# Side-chain swaps in a minibinder against Chromobacterium OrgA/MxiK

The target is the type III secretion apparatus protein OrgA/MxiK from Chromobacterium.

Target sequence: MADTGLGSQACAILFDPLGYLHRERLSLPDEMRGGGQRAAVNDMLIAAYRLDTAWPAGPHSHATRQWLRHWARLPQAAYLMGCQLLRPSLARQGALLRLPPWARDFAAMPLAAPAAPALPRAPDHADLLAAGYGQLLAWSGQLPRALVQRLPLLFPPAAVLAARPAALPDPLLLTLALQHAQRHPHSPSFLH

Starting binder sequence: MSEESDEQREVRRYAKRRLKKIIKYLIKFLEETANSDSPKVKYLRKEAKKWIKVLRKRLKKLE

Here is the predicted structure of the unmutated complex.
Amino acid sequence: MADTGLGSQACAILFDPLGYLHRERLSLPDEMRGGGQRAAVNDMLIAAYRLDTAWPAGPHSHATRQWLRHWARLPQAAYLMGCQLLRPSLARQGALLRLPPWARDFAAMPLAAPAAPALPRAPDHADLLAAGYGQLLAWSGQLPRALVQRLPLLFPPAAVLAARPAALPDPLLLTLALQHAQRHPHSPSFLH
Amino acid sequence: MSEESDEQREVRRYAKRRLKKIIKYLIKFLEETANSDSPKVKYLRKEAKKWIKVLRKRLKKLE
Repeated sequence: MADTGLGSQACAILFDPLGYLHRERLSLPDEMRGGGQRAAVNDMLIAAYRLDTAWPAGPHSHATRQWLRHWARLPQAAYLMGCQLLRPSLARQGALLRLPPWARDFAAMPLAAPAAPALPRAPDHADLLAAGYGQLLAWSGQLPRALVQRLPLLFPPAAVLAARPAALPDPLLLTLALQHAQRHPHSPSFLH
Repeated sequence: MSEESDEQREVRRYAKRRLKKIIKYLIKFLEETANSDSPKVKYLRKEAKKWIKVLRKRLKKLE
């Protein structure tokens, strides 16, 4: 069943990367974020990143609909998934207690055993984000090319460079992370 | 003849609207700077005119 807002969300993702581009990738004065100036900057970003604007005919898979609906929450979901993937490493040096309060309840959930290798040190925010980004990358074969191309733009460059794709997508972990992010929208600013 | 879905039509209409918005912005820039003597502004006006030409071609392809 089609969601009436998915076409609008697709347009925003395709043509307005400024709406979700991670702040480390471009700093832009507020007066340039509206009107024709915003449209011009978005066109430059599309050209510079060689972003495809072709959009596939439907029907969309469940995964595609999920990613369109929750696009802006993907960095938050990646961080939360990282907390689960690196959960054994969070026991080191009180790292669990240093998590943002927003993430602690999710990190503590007794979910299935993590697939990611343990770190030899307490994970920092970048480690957690990179682990979750690797989980998102595992979905690449199931998503429109336009979304796969744009996924890195949501993340700081360091997290993208550090990440290794997970072997398999984990639909339950992603769904739970997105639900948590939706219920708790005041995530830390470093995820924006 | 591959039929365009409703969603693909929405995407194409949005693409057209954003190109028109950029063109309008560039034309307004040209109008507001018509009497400038600044060499930097003269350069930017030249680039804006080139950009409008490119964008009008792209817009026509979406018609």

None of these binders has been made or assayed, and every structure and binding effect is a prediction.

## I22N

Ile22, in helix 1 of the binder, rests against target Ala39, Ala40 and Asp43. With asparagine in its place, predicted affinity falls far below that of the starting design, which remains the running best. The variant cannot be placed reliably on the target. A likely reason is that a polar amide is a poor partner for the methyl groups of the target alanines.

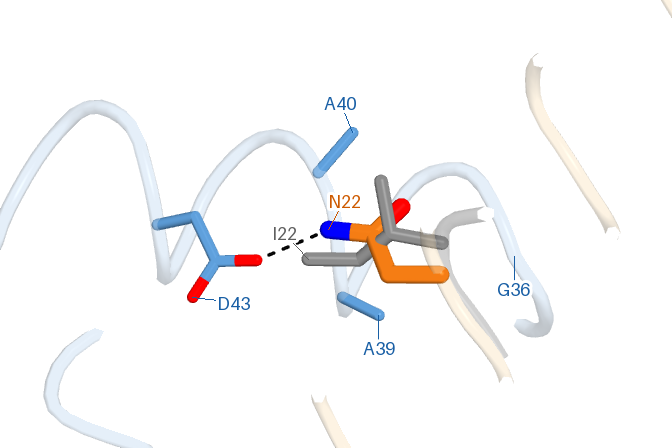
I22N near target Gly36, Ala39, Ala40 and Asp43, with the old side chain in gray, the new one in orange and target residues in blue. Here and below, any dashes link polar atoms that lie close in one sampled model; the text counts only contacts that most of the models share.

## E7W

Binder Glu7, early in helix 1, lies against target Gly7, Trp55 and His60 and hydrogen-bonds to each, reaching Gly7 through its backbone. The tryptophan variant scores below the running best and is dropped. The indole keeps those neighbors and adds target Leu6 and Leu68, while binder Glu4 gains contact with target Pro59. The hydrogen bonds disappear, however, and the extra nonpolar contact apparently does not make up for them.

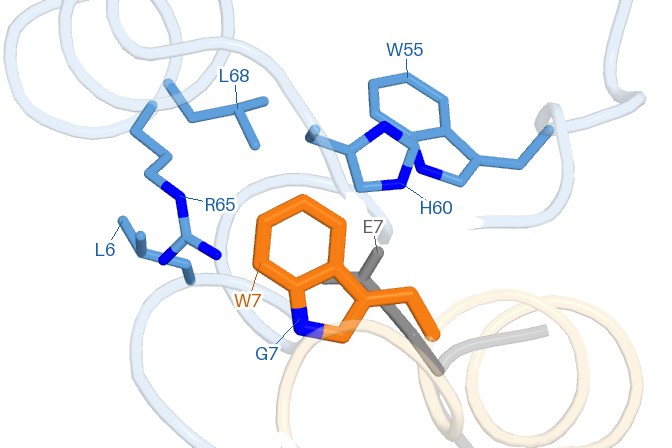
E7W among target Leu6, Gly7, Trp55, His60, Arg65 and Leu68.

## I22L

This swap replaces binder Ile22, over target Ala39, Ala40 and Asp43, with its isomer leucine. Predicted affinity rises, and the variant becomes the running best.

Leu22 touches the same residues. Elsewhere, Trp51 in binder helix 2 now meets target Asp43 and hydrogen-bonds to it, while binder Lys21 loses contact with target Gly36. Leucine branches farther from the backbone and suits a helix better than isoleucine, which may let both binder helices settle more snugly around this patch.

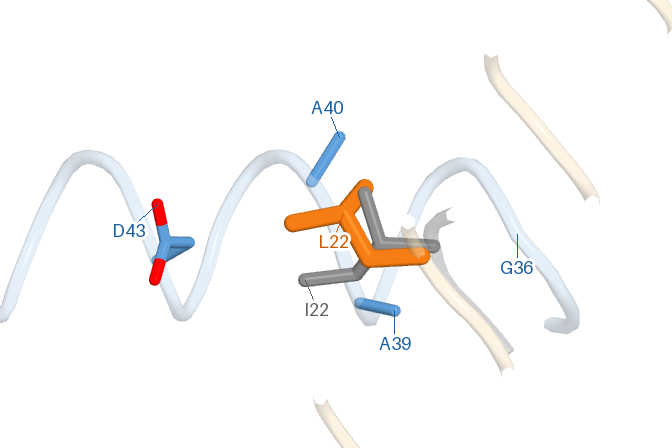
I22L beside target Gly36, Ala39, Ala40 and Asp43.

## E7D/R18H/K21T/Y25F

Four positions along binder helix 1 change together. In the running best, Glu7 hydrogen-bonds to target Gly7, Trp55 and His60, Arg18 leans on target Phe15, Lys21 touches target Gly35, and Tyr25 covers target Gly36 and Gln37. The combination outperforms the running best in silico, and all four swaps are carried forward.

The shorter Asp7 retains only the hydrogen bond to target His60 in this model. His18 touches target Phe15, Ala39 and Asp43 and hydrogen-bonds to the last. Thr21 meets target Ala39, and Phe25 adds target Ala40 to the contacts tyrosine made. The new bond to Asp43 and a more hydrophobic ring beside Ala40 are both plausible contributors, but no swap can be credited individually.

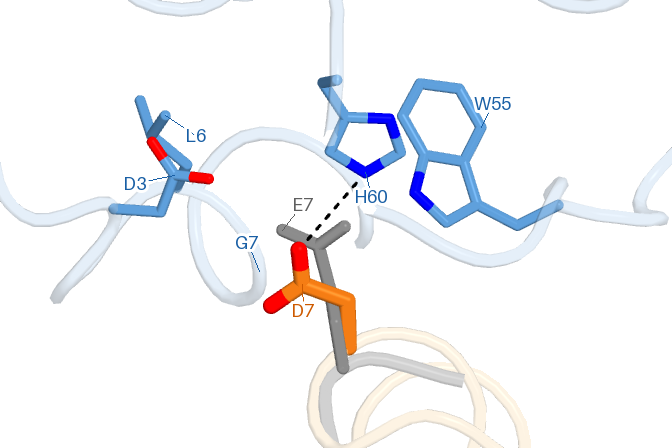
E7D with target Asp3, Leu6, Gly7, Trp55 and His60.

## D6P/A15G/L22V/K50E

Binder Asp6 in helix 1 and Lys50 in helix 2 have no lasting contact with the target, whereas Ala15 touches target Phe15 and Leu22 sits on target Ala39, Ala40 and Asp43. Swapping all four decreases predicted affinity sharply, so none is kept.

Pro6 and Glu50 stay off the interface, Gly15 only grazes target Phe15, and Val22 keeps leucine's neighbors. Binder Trp51 loses its contacts with target Ala40 and Asp43, including the hydrogen bond. Proline, glycine and valine all favor a helix less than the residues they replace, so a weakened helix 1 may add to the loss at Trp51.

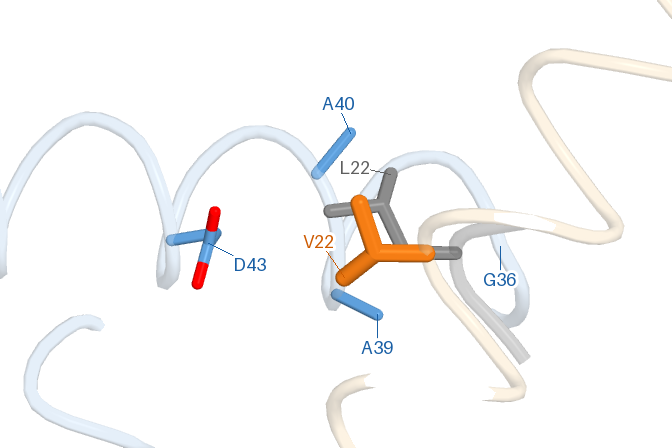
L22V facing target Gly36, Ala39, Ala40 and Asp43.

## V54D

Val54 lies in binder helix 2 and makes no persistent target contact. When it becomes aspartate, predicted affinity increases, and this variant takes over as the running best. Asp54 does not engage the target either, so the contacts do not explain the gain. An interaction with nearby basic residues of its own helix is one possibility.

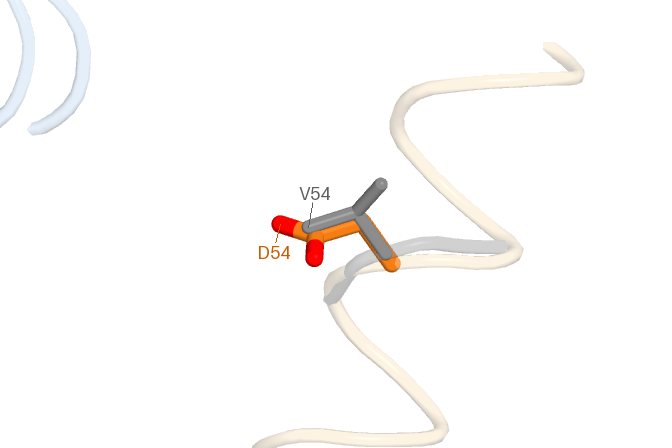
V54D, with no target residue close enough to be drawn.

## A15G

Binder Ala15, which touches target Phe15 from the middle of helix 1, now becomes glycine on its own. The variant scores about level with the running best, and alanine stays. Gly15 hardly reaches the target ring, suggesting that the methyl contact is worth little. A15G alone is therefore unlikely to account for the large loss with D6P/A15G/L22V/K50E.

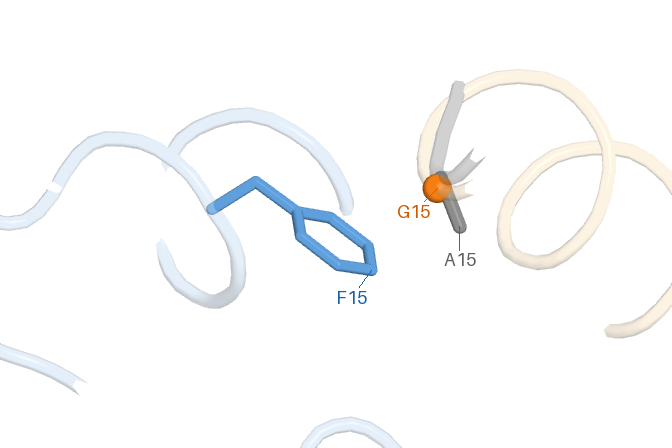
A15G next to target Phe15.

## L22M

Methionine replaces binder Leu22 at its contact with target Ala39, Ala40 and Asp43. Predicted affinity falls steeply, and leucine is retained. Met22 reaches the same residues, so the contacts alone do not explain the drop. Taken with the isoleucine and asparagine results, it suggests that this site needs a particular shape as well as hydrophobicity. A flexible, unbranched chain may fit less well and cost more to hold still.

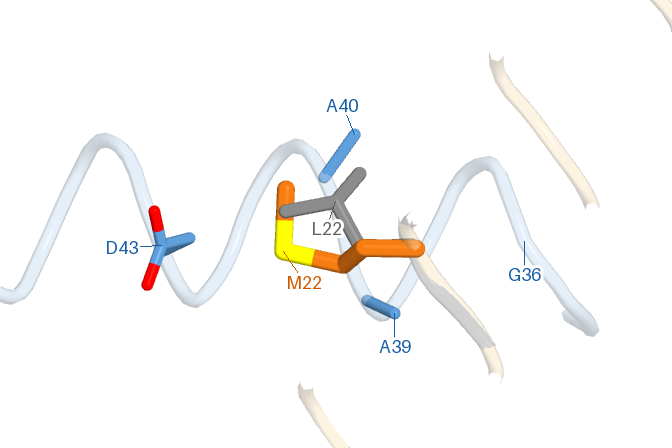
L22M alongside target Gly36, Ala39, Ala40 and Asp43.

## V11F/Y14A/A15R/R58L

Binder Val11 nestles among target Cys11, Leu14, Phe15 and Trp55. Farther along helix 1, Tyr14 covers target Cys11 and Phe15, and Ala15 touches the same phenylalanine. In helix 2, Arg58 forms a salt bridge with target Asp43. The variant that changes all four scores far below the running best and is discarded.

No dependable binding geometry emerges. Phenylalanine and arginine may crowd the hydrophobic patch, alanine removes an aromatic cover, and leucine cannot form the salt bridge. Their separate costs are unknown.

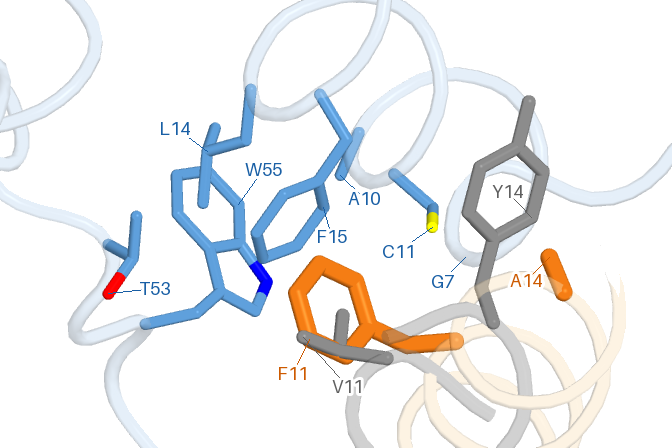
V11F/Y14A with target Gly7, Ala10, Cys11, Leu14, Phe15, Thr53 and Trp55.

## M1F

Met1, in the binder's N-terminal loop, has no stable partner on the target. With phenylalanine there, the variant underperforms the running best in silico by a wide margin and is set aside. Its position on the target becomes uncertain. Since methionine had no regular contact to lose, the interface offers no explanation.

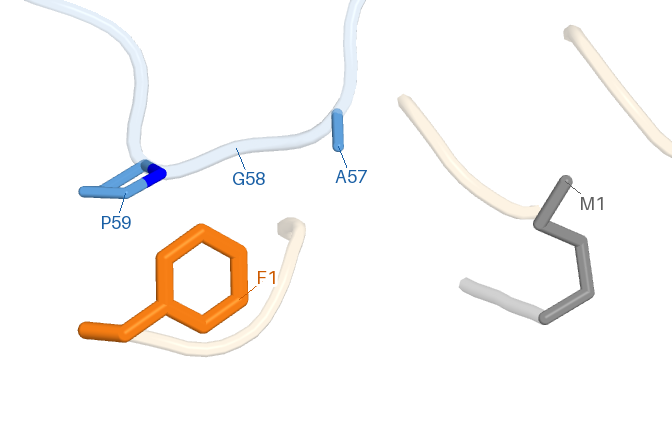
M1F near target Ala57, Gly58 and Pro59, with the variant superposed on the earlier design's pose.

## A15K/L22V/F25H/R58Y

In the running best, binder Ala15 touches target Phe15, and Leu22 meets target Ala39, Ala40 and Asp43. Binder Phe25 lies over target Gly36, Gln37 and Ala40, and Arg58 pairs with target Asp43. These four swaps together bring a large decrease in predicted affinity and are not adopted.

The complex is too uncertain for new contacts to be read. Less hydrophobic coverage from positions 22 and 25, a charge beside target Phe15 and loss of the salt bridge could each contribute. Both variants containing L22V fare badly, as do both that replace Arg58, but neither change is isolated.

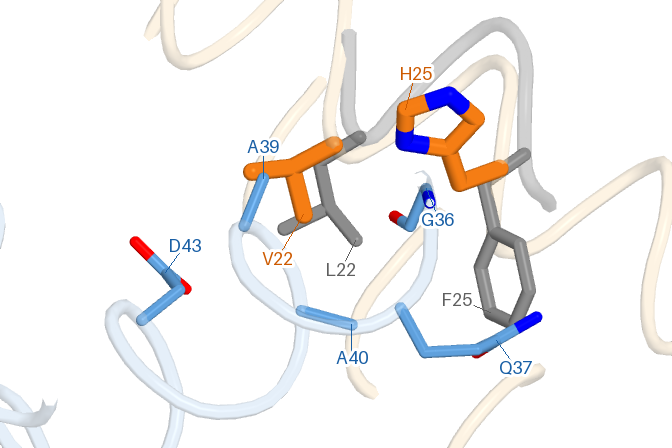
L22V/F25H with target Gly36, Gln37, Ala39, Ala40 and Asp43.

## E3G

Binder Glu3 sits in the N-terminal loop without a sustained target contact. Predicted affinity is essentially unchanged with glycine, and the running best stands. Gly3 also stays clear of the target, consistent with a side chain that contributes little here.

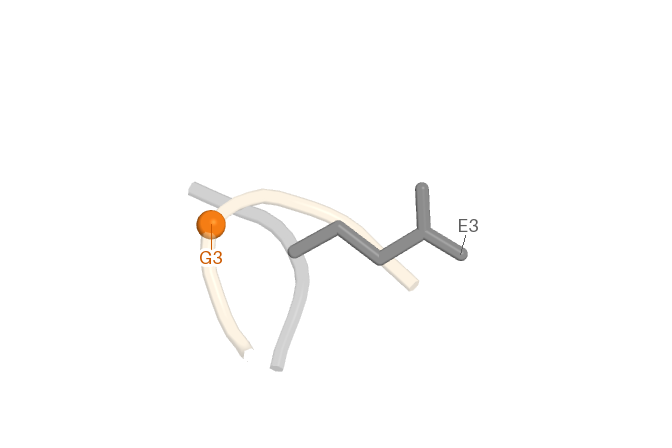
E3G, with no target residue within drawing range.

## S5T

Ser5, in the same binder loop, brushes target Ala57 and Gly58. The threonine variant scores about the same as the running best and is not carried forward. Thr5 makes firmer contact with target Ala57, presumably through its added methyl group, but this seems too peripheral to matter.

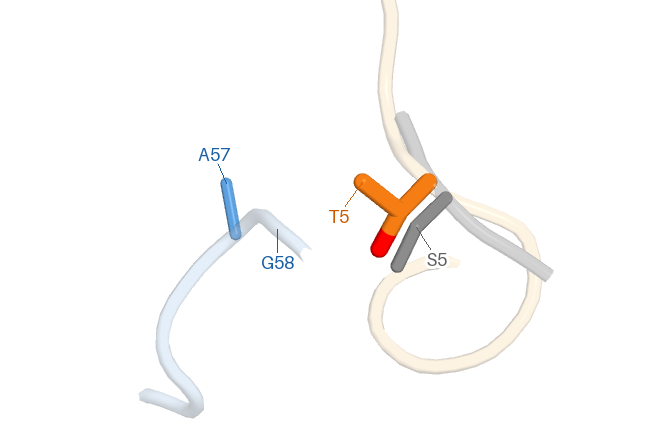
S5T beside target Ala57 and Gly58.

## S5Q/V11L/H18N/W51I

Binder Ser5 lightly touches target Ala57 and Gly58, and Val11 sits among target Cys11, Leu14, Phe15 and Trp55. Binder His18 and Trp51 both hydrogen-bond to target Asp43, with His18 also against target Ala39 and Trp51 against target Ala40 and Met44. On swapping all four, predicted affinity falls a long way, leaving the running best in place.

The binder adopts a different pose. Gln5 and Leu11 have no lasting target contact, Asn18 skims target Ser27, and Ile51 lies against target Gln37. Loss of the hydrogen bonds to Asp43 and a bulkier residue at position 11 may both disfavor the original arrangement, though their effects cannot be separated.

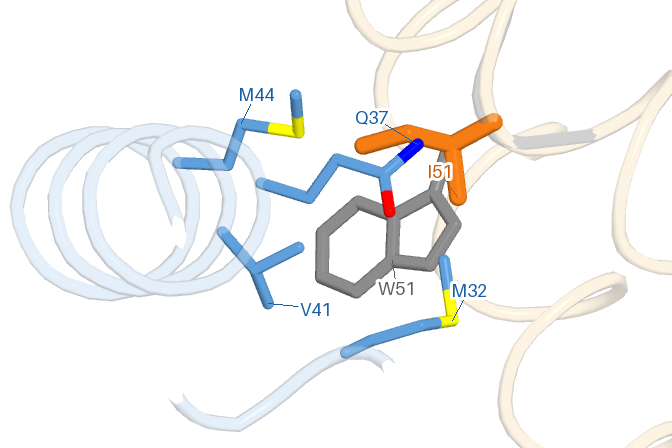
W51I with target Met32, Gln37, Val41 and Met44, the earlier binder superposed on the variant's pose.

## K53A

Lys53 in binder helix 2 does not regularly touch the target. Trimming it to alanine leaves predicted affinity about where it was, so lysine remains. Ala53 is likewise off the interface, and because alanine suits a helix, the fold is probably undisturbed.

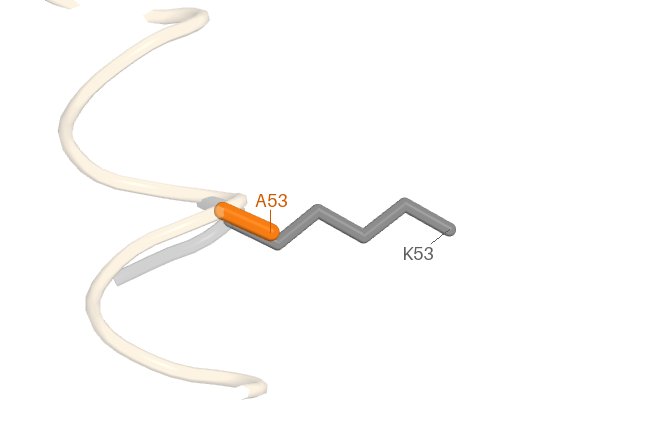
K53A, with no target residue near enough to show.

## Y14D

Binder Tyr14 lays its ring against target Cys11 and Phe15. The aspartate variant underperforms the running best in silico and is rejected. Asp14 holds no steady contact with the target, and the binder shifts to another pose. A short, charged side chain is probably unable to cover this nonpolar surface, which suggests that the ring helps position helix 1.

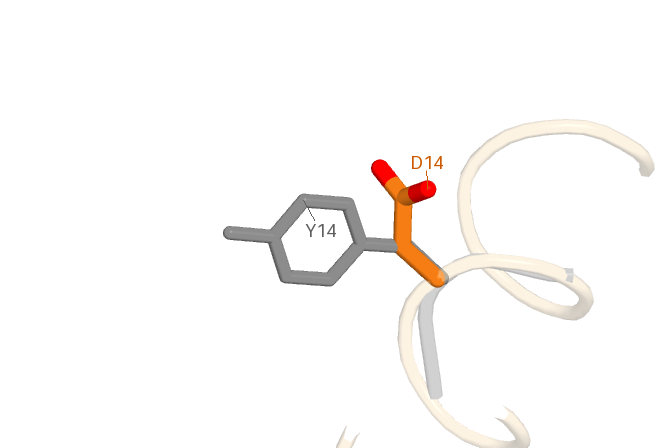
Y14D, with the earlier binder superposed on the variant's pose and no target residue close enough to draw.

## Y43E

Binder Tyr43, in helix 2, has no consistent contact with the target. With glutamate in its place, the variant scores on a par with the running best, which is kept. Glu43 finds no target partner either. Trading a ring for an acid seems tolerable here, unlike at binder position 14, because no interface contact is lost.

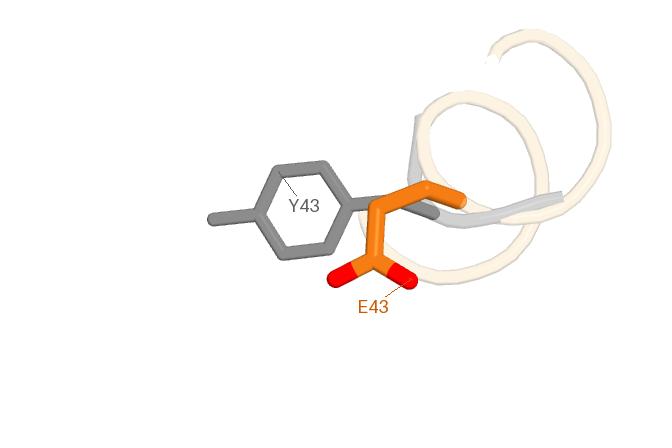
Y43E, with no target residue in drawing range.

## F29W

Binder Phe29 lies one turn beyond Phe25 in helix 1 and lacks a stable target contact. Predicted affinity neither rises nor falls appreciably with tryptophan, and the swap is not kept. The larger ring still does not engage the target, which likely explains why it adds nothing.

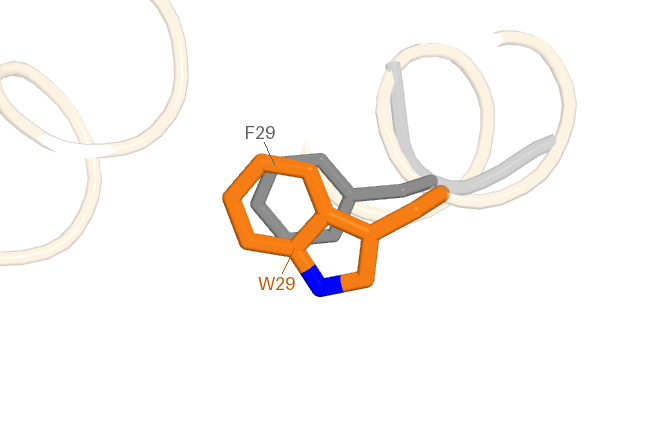
F29W, with no target residue close enough to appear.

## The final design and what the predictions favor

The best design overall carries E7D/R18H/K21T/I22L/Y25F/V54D. It scores far above the starting design, and its interface is predicted with confidence.

Final binder sequence: MSEESDDQREVRRYAKRHLKTLIKFLIKFLEETANSDSPKVKYLRKEAKKWIKDLRKRLKKLE

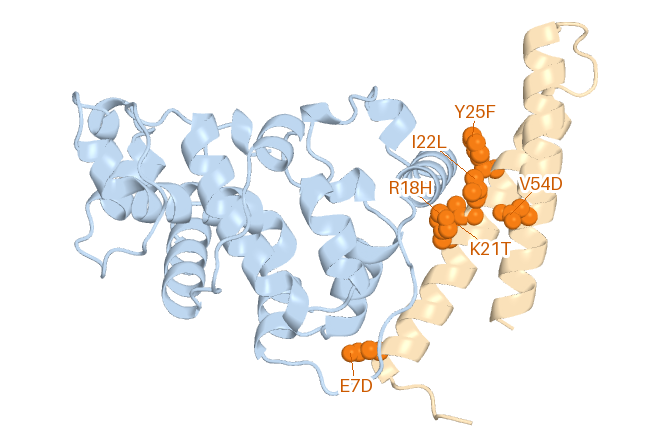
The whole final complex, with the target in pale blue, the binder in pale orange and side chains that differ from the start as orange spheres.

The predictions favor a binder helix that spans two largely nonpolar patches on the target. At the patch formed by target Cys11, Leu14, Phe15 and Trp55, they favor a compact Val11 and an aromatic Tyr14 on the binder, with either alanine or glycine at position 15. At the patch around target Ala39 and Ala40, they favor leucine at binder position 22 over isoleucine, and strongly over methionine or asparagine. Binder Phe25 and Trp51 add aromatic cover there.

Polar contacts border these patches. Target Asp43 takes hydrogen bonds from binder His18 and Trp51 and a salt bridge from Arg58. Near the start of helix 1, binder Asp7 hydrogen-bonds to target His60 and, in the final model, to the backbone of target Gly7. Binder Gln8 and Glu10, which are never varied, bond to the backbones of target Trp55 and Ser8, respectively.

Single swaps argue against tryptophan at binder position 7, aspartate at 14 and, for unclear reasons, phenylalanine at 1. Enlarging Val11, putting valine at 22 and replacing Trp51 or Arg58 also look unfavorable, although that evidence comes only from combined swaps. Most single swaps away from the interface leave predicted affinity unchanged, but aspartate at binder position 54 is favored without any steady target contact.